Shaping a nanobody against a DUF4426 protein

The target, a DUF4426 domain-containing protein from Rhodanobacteraceae: MTRTIALAAWLLALLPAAATAQQHEAGGYTILYSVLPADRLHPEVARRYGVERSERRALLTVIVRRTQGDGSDPAVPARIEGTAQSLLGEPLPLRFREVRGEDAIDYLAEIPLRRPDTWRFTLQVRPEGGSTETVRFQREFPAD

The starting nanobody: EVQLVESGGGLVQAGGSLRLSCVASGITDSRPFLAWYRQPPGNERDWVATIFFHMKIYADSVKGRFTVSRDNAKNTLYLQMNSLEPEDTATYYCWDFNDDIWGQGTLVTVSS

Here is the predicted structure of the unmutated complex.
């Protein structure tokens, strides 16, 4: 038994790294999201988003597209609420703001960042003209 | 594990065009954020272009000549390079700045 448990522990140490960009499809909509350390944004992206580049912050970006048969998949407005929870602390309510471009609607929220850490997100996303979708995901931030 | 592979490099005469590809594997969704860098012979790596969701931004030296685009079905990022000049000669890399992963690069040589 003890040797079998030790072998299982060794196998667990080989778990693959989690994917960092995710999407959620439901109800004729695609919800795309990403959590990125703010210092990894190109300075021009940070400027256009009104985000300060920092090692101590991460940026959650969410967009919503309506799926269409012609592949155009236009951006749509949405109401977004949610929480983020670090393994190191209490749940944090997310404060979203909207940034619009010519054919884009981006929803941004920031979280504090310490390394190593794992953050778990629960979002309620209601696309304009659609029903509320619950999106759950996590993001690992390994030590530098 | 995410892996990036560039392709499409080669020899082209000045004024010509090439299309580079960056294929991401080890993920199940499209990757809405990647950057192109290039390293000229004997020089440091220089930023070329970034795609981040809907944003596409370019270095001044390539604006109007280079275009990034994405094929979500193939999970592939493209760099269309037009009006190539000898100073565009470099190894071109794609970079996943979200996970800090680089491809191995593809060599572009522009002859005068």
């Amino acid at each position: 038994m003890t040797r079998t448990i030790a072998l299982a522990a060794w196998l667990l140490a080989l778990l693959p790294a989690a994917a960092t960009a995710q999407q959620h499809e439901a109800g004729g909509y695609t919800i795309l999201y990403s959590v990125l350390p703010a210092d990894r944004l190109h300075p021009e992206v940070a400027r256009r988003y009104g985000v300060e580049r920092s090692e101590r912050r991460a940026l959650l970006t969410v967009i919503v597209r309506r799926t269409q048969g012609d592949g155009s998949d236009p951006a749509v407005p949405a109401r977004i609420e949610g929480t983020a929870q670090s393994l190191l602390g209490e749940p944090l309510p997310l404060r979203f703001r909207e940034v619009r471009g010519e054919d884009a609607i981006d929803y941004l929220a920031e979280i504090p960042l310490r390394r190593p850490d794992t953050w778990r997100f629960t979002l309620q996303v209601r696309p304009e003209g659609g029903s509320t979708e619950t999106v759950r995901f996590q993001r690992e931030f390994p030590a530098d | 594990e995410v892996q990036l592979v560039e392709s499409g490099g080669g020899l082209v005469q000045a004024g010509g065009s090439l299309r580079l590809s960056c294929v991401a594997s080890g993920i199940t969704d499209s990757r809405p954020f990647l950057a192109w860098y290039r390293q000229p012979p004997g020089n440091e790596r220089d930023w070329v272009a970034t795609i981040f969701f809907h944003m596409k931004i370019y270095a001044d030296s390539v604006k109007g000549r280079f275009t990034v685009s994405r094929d979500n079905a193939k999970n592939t990022l493209y760099l269309q390079m037009n009006s190539l000049e000898p100073e565009d000669t470099a190894t071109y890399y794609c970079w996943d700045f979200n996970d800090d992963i680089w491809g191995q690069g593809t060599l572009v040589t522009v002859s005068s």

The target site combines a largely hydrophobic strand surface (Leu32, Leu36, Thr61, Ile63) with a mostly helical stretch from Arg40 to Tyr49. All structures and binding changes here are computed, and none is confirmed by experiment. Numbering is sequential along each chain and follows no antibody scheme. Each step modifies the baseline, the best design so far.

Q: Does the p.Phe53Leu/p.Ile57Phe/p.Asp100Asn variant gain or lose affinity compared with the starting baseline?

A: It is predicted to lose a great deal. Binder Phe53 originally covers the target's strands, and binder Ile57 meets target His42 and Glu44. The variant cannot be placed reliably, so contacts cannot explain the loss. The baseline stays.

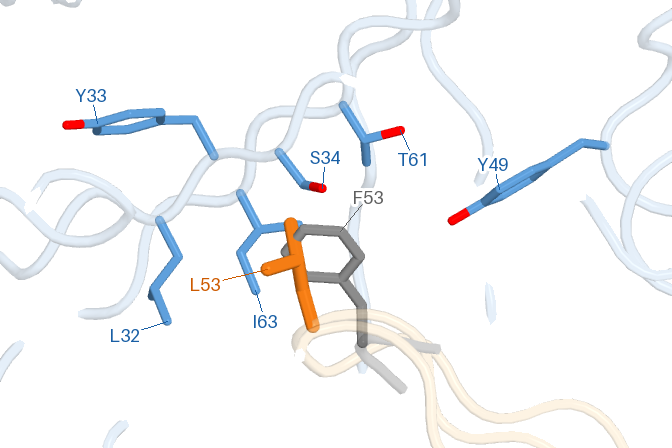
Binder p.Phe53Leu, old side chain gray and new orange, with target residues including Leu32, Thr61 and Ile63 in blue. These views use one predicted model apiece and draw its polar contacts as dashes; the discussion ignores those that don't recur across predictions.

Q: Is p.Pro32Leu/p.Phe52Met/p.Ile57Phe a poorer binder than the baseline?

A: No, it is predicted to be far better, and becomes the baseline. The nanobody resettles, its Phe57 lying against target Val45, Arg48 and Tyr49 instead of His42 and Glu44. An aromatic ring plausibly suits that helical face. Binder Met52 keeps target Leu41 and Tyr49 but releases Leu36, Val45 and Thr61, while binder Leu32 makes no lasting contact. No substitution earns the credit alone.

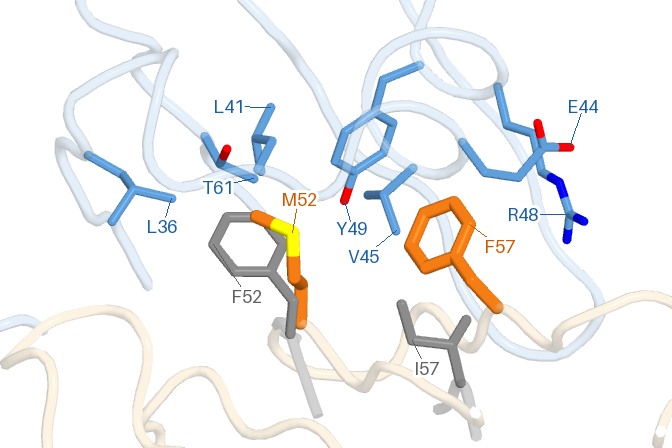
Binder p.Phe52Met/p.Ile57Phe with target Leu41, Val45, Arg48 and Tyr49.

Q: Does p.Tyr58Arg leave the target bound more firmly?

A: No, about as firmly in the model, so the baseline stays. Either residue hydrogen-bonds to target Arg48 through the backbone, which may explain why the side chain matters little.

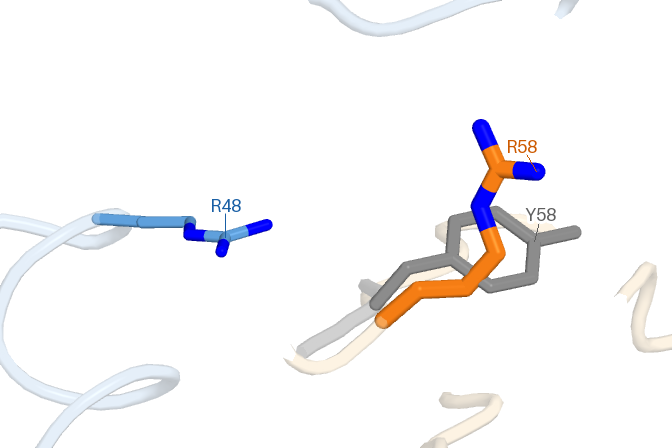
Binder p.Tyr58Arg with target Arg48.

Q: Is p.Met52Ile/p.Phe53Asn/p.Phe57Leu neutral for binding?

A: No, it is predicted to be highly detrimental and is dropped. Binder Phe53 spans target Leu32, Tyr33, Ser34, Thr61 and Ile63, whereas the small, polar asparagine reaches only Ile63. Binder Ile52 loses target Leu41, and binder Leu57 loses target Tyr49. Thinner hydrophobic coverage is the likely cost.

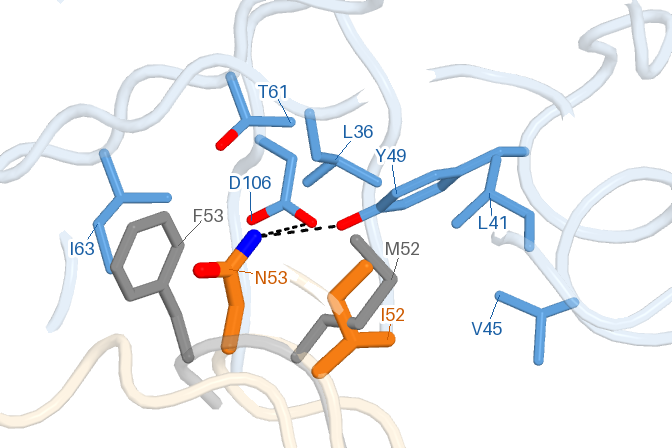
Binder p.Met52Ile/p.Phe53Asn with target Leu41, Tyr49, Thr61 and Ile63.

Q: Would p.Asp29Lys/p.Phe33Val/p.Asp99Ala help or hurt the interaction?

A: Neither, by prediction, and the baseline stands. Binder Val33 keeps target Leu36 but gives up Ser34, and binder Met52 slips off target Leu41. The replaced aspartates only graze the target, so their charges may contribute little.

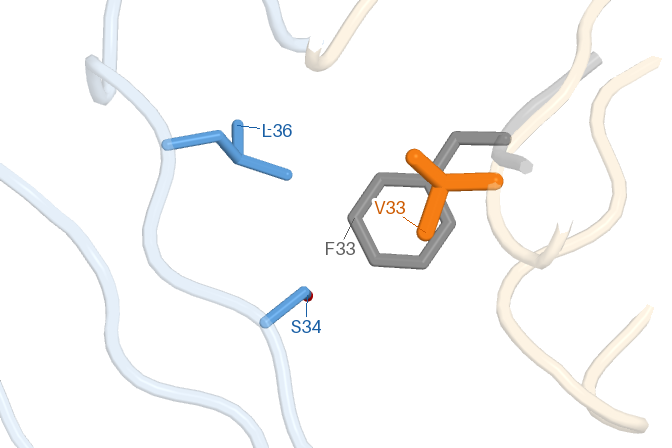
Binder p.Phe33Val with target Ser34 and Leu36.

Q: What is the verdict on p.Phe33Asp/p.Met55Arg/p.Phe97Met: a help, a hindrance or neither?

A: Neither, as computed, so it is not kept. Binder Asp33 trades packing against target Ser34 and Leu36 for a hydrogen bond to Ser34. Binder Arg55 forms a salt bridge with target Asp106 but abandons Val99, Arg100, Gly101 and Ala104. Binder Met97 reaches target Leu41. Gains and losses may cancel.

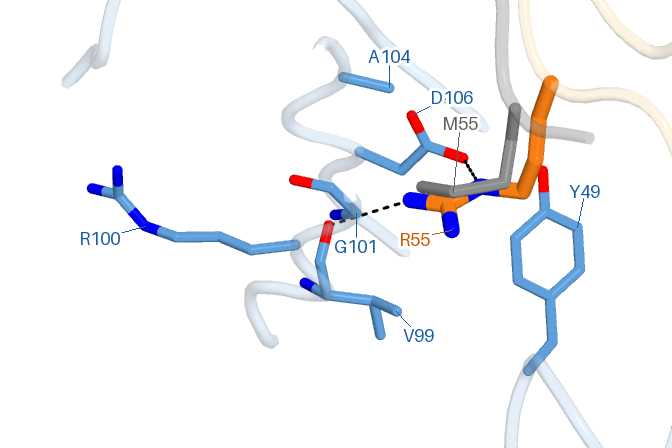
Binder p.Met55Arg with target Tyr49, Val99 and Asp106.

Q: Does p.Phe97Met alone gain or lose affinity against the baseline?

A: It gains predicted affinity and is carried forward. Contact with target Leu36 and the backbone hydrogen bond to target Arg40 persist, while side-chain packing moves from Arg40 to Leu41. Flexible methionine probably fits these leucines better than a rigid ring does.

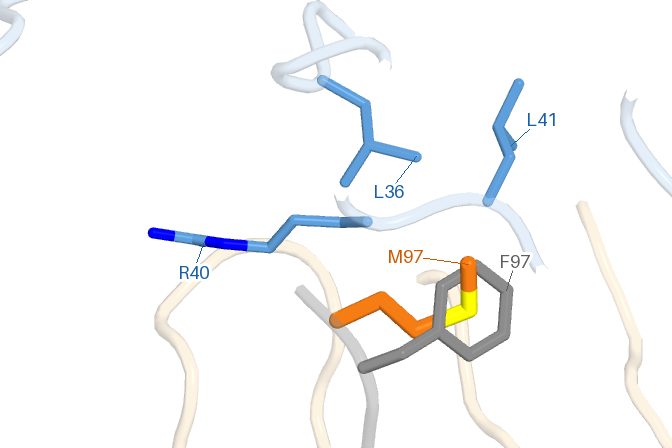
Binder p.Phe97Met with target Leu36, Arg40 and Leu41.

Q: Is p.Thr50Gly/p.Phe57Asp/p.Asn98Leu a poorer binder than the baseline?

A: Yes, it is predicted to be far poorer and is discarded. Binder Asp57 pairs with the charge of target Arg48 but loses Val45 and Tyr49, and binder Gly50 also loses Val45. Binder Leu98 forfeits the hydrogen bond to target Ser34. The salt bridge apparently cannot repay these losses.

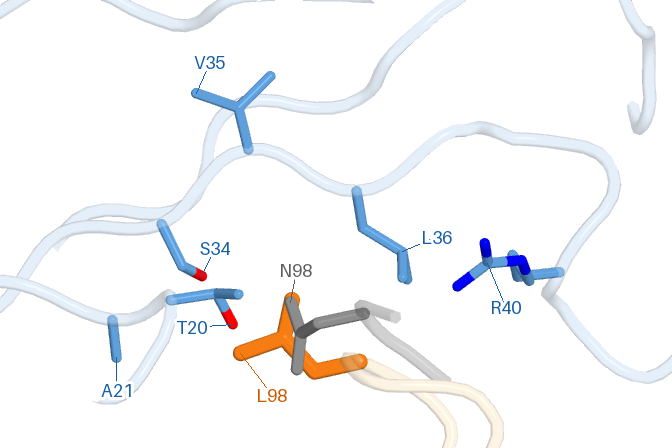
Binder p.Asn98Leu with target Ser34, Leu36 and Arg40.

Q: Is the target held more firmly after p.Arg31Ile/p.Met55Arg/p.Asn98Glu?

A: No, the modelled grip is about equal, and the baseline remains. Binder Ile31 loses target Gln23 and Leu32, and binder Arg55 again covers less than methionine. Binder Glu98 preserves hydrogen bonds to target Ser34 and Arg40 and adds a backbone bond to Arg139, perhaps compensating.

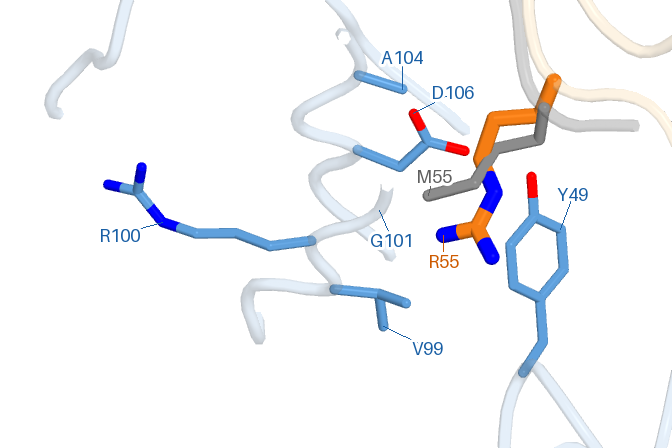
Binder p.Met55Arg with target Tyr49, Ala104 and Asp106.

Q: Is p.Phe33Val/p.Phe53Leu/p.Asp100Ser a neutral change?

A: No, it is predicted to be beneficial and becomes the baseline. Binder Leu53 still covers the strands, exchanging target Ser34 for Val62. Binder Val33 retains only target Leu36, and binder Ser100 eases away from target Arg40. The smaller side chains may let neighbours settle: binder Met52 reaches target Leu36, and binder His54 hydrogen-bonds to target Arg65. Leu53 also features in the first step's loss, so its context seems to matter.

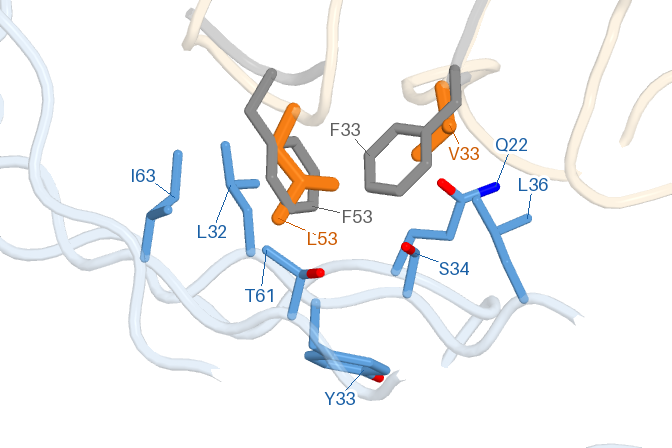
Binder p.Phe33Val/p.Phe53Leu with target Leu32, Leu36, Thr61 and Ile63.

Q: Would p.Asp29Ser help or hurt?

A: Neither, the prediction says, and it is not adopted. Binder Asp29 rests against target Thr20, while serine finds no stable partner, suggesting that this contact is dispensable.

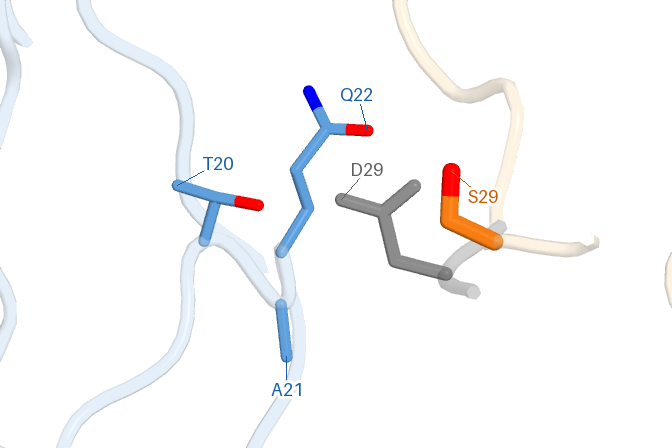
Binder p.Asp29Ser with target Thr20, Ala21 and Gln22.

Q: Is p.Leu53Ala/p.Asn98Asp/p.Asp99Ser a help, a hindrance or neither?

A: A large predicted hindrance, so the baseline holds. Of leucine's strand contacts, binder Ala53 keeps only target Ile63, and binder His54 loses target Arg65. Binder Asp98 gains hydrogen bonds to target Gln22 and Ser34 and a salt bridge with Arg139, while binder Ser99 stays marginal. Again, polar gains seem unable to replace hydrophobic coverage.

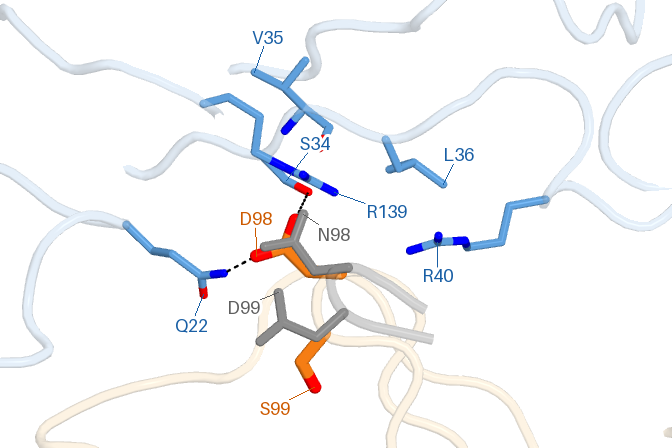
Binder p.Asn98Asp/p.Asp99Ser with target Gln22, Ser34, Arg40 and Arg139.

Q: Does p.Met52Trp/p.His54Phe/p.Ser100Asn gain or lose affinity?

A: It loses heavily in the prediction and is set aside. Binder Trp52 touches more of the target than methionine does, and binder Asn100 leans on target Arg40. However, binder Phe54 lacks histidine's hydrogen bond to target Arg65, and binder Leu53 loses target Leu32 and Tyr33. The added bulk may displace useful neighbours.

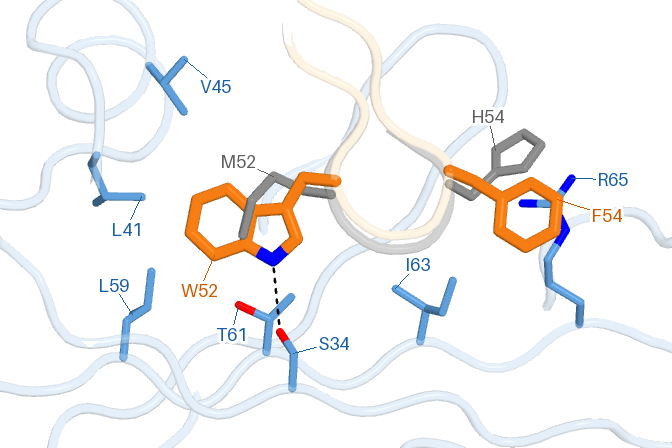
Binder p.Met52Trp/p.His54Phe with target Ser34, Leu41, Ile63 and Arg65.

Q: Is p.Phe57Trp/p.Asp99Lys/p.Ser100Glu a poorer binder than the baseline?

A: Yes, poorer as modelled, and it is not kept. Binder Trp57 retains phenylalanine's partners and adds target Val99, binder Glu100 forms a salt bridge with target Arg40, and binder Lys99 has no regular contact. Binder Asn98 loses its backbone bond to target Arg139, but the contacts do not clearly explain the decline.

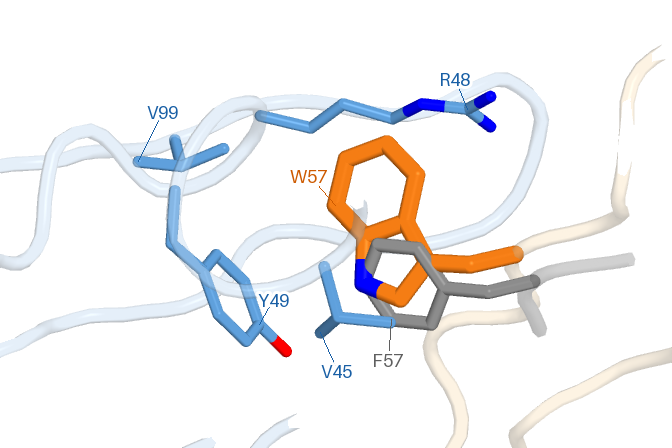
Binder p.Phe57Trp with target Val45, Arg48, Tyr49 and Val99.

Q: Does p.Thr28Gln/p.Ser30Asp/p.Phe57Leu leave the target bound more firmly?

A: No, less firmly by prediction, and the baseline stays. Binder Leu57 keeps target Val45 but loses Arg48 and Tyr49. Binder Asp30 loses serine's backbone bond to target Gln22, and binder Gln28 gives up a faint contact with target Thr20. Any of these losses could contribute.

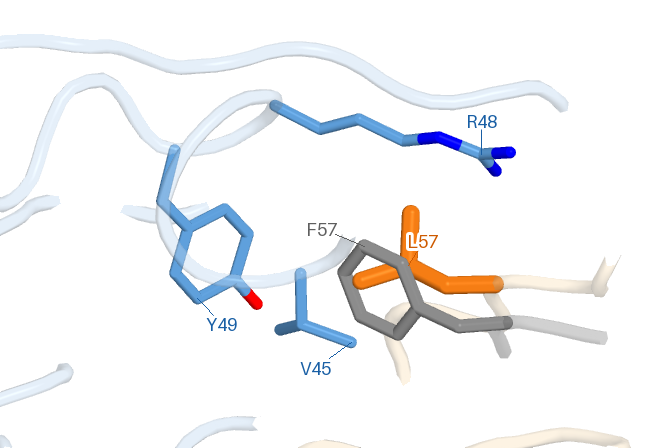
Binder p.Phe57Leu with target Val45, Arg48 and Tyr49.

The best design, predicted to bind far better than the start, carries p.Pro32Leu/p.Phe33Val/p.Phe52Met/p.Phe53Leu/p.Ile57Phe/p.Phe97Met/p.Asp100Ser.

Its sequence: EVQLVESGGGLVQAGGSLRLSCVASGITDSRLVLAWYRQPPGNERDWVATIMLHMKFYADSVKGRFTVSRDNAKNTLYLQMNSLEPEDTATYYCWDMNDSIWGQGTLVTVSS

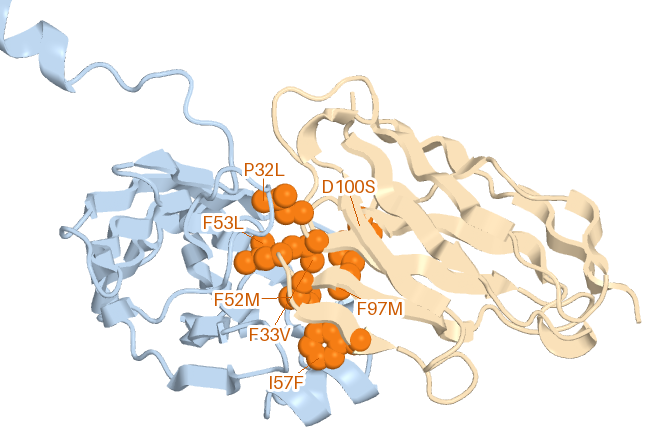
The final complex, target pale blue and binder pale orange, with side chains that differ from the start as orange spheres.

The predictions favor hydrophobic side chains of fitting size. In the binder's CDR2, that means Met52 against target Leu36, Leu41 and Tyr49, leucine or phenylalanine at position 53 across the strands, and Phe57 against target Val45, Arg48 and Tyr49. In CDR3, Met97 beside target Leu36 and Leu41 is the only gain shown in isolation. Around this core, binder His54 hydrogen-bonds to target Arg65, and binder Asn98 makes backbone bonds to target Arg40 and Arg139. Binder positions 29, 33 and 58 appear more tolerant.

The predictions disfavor variants with isoleucine or tryptophan at binder position 52, alanine or asparagine at 53, or leucine, aspartate or tryptophan at 57, although each comes with other substitutions. No step that adds a salt bridge improves predicted binding, so hydrophobic coverage seems worth keeping ahead of new charge pairs.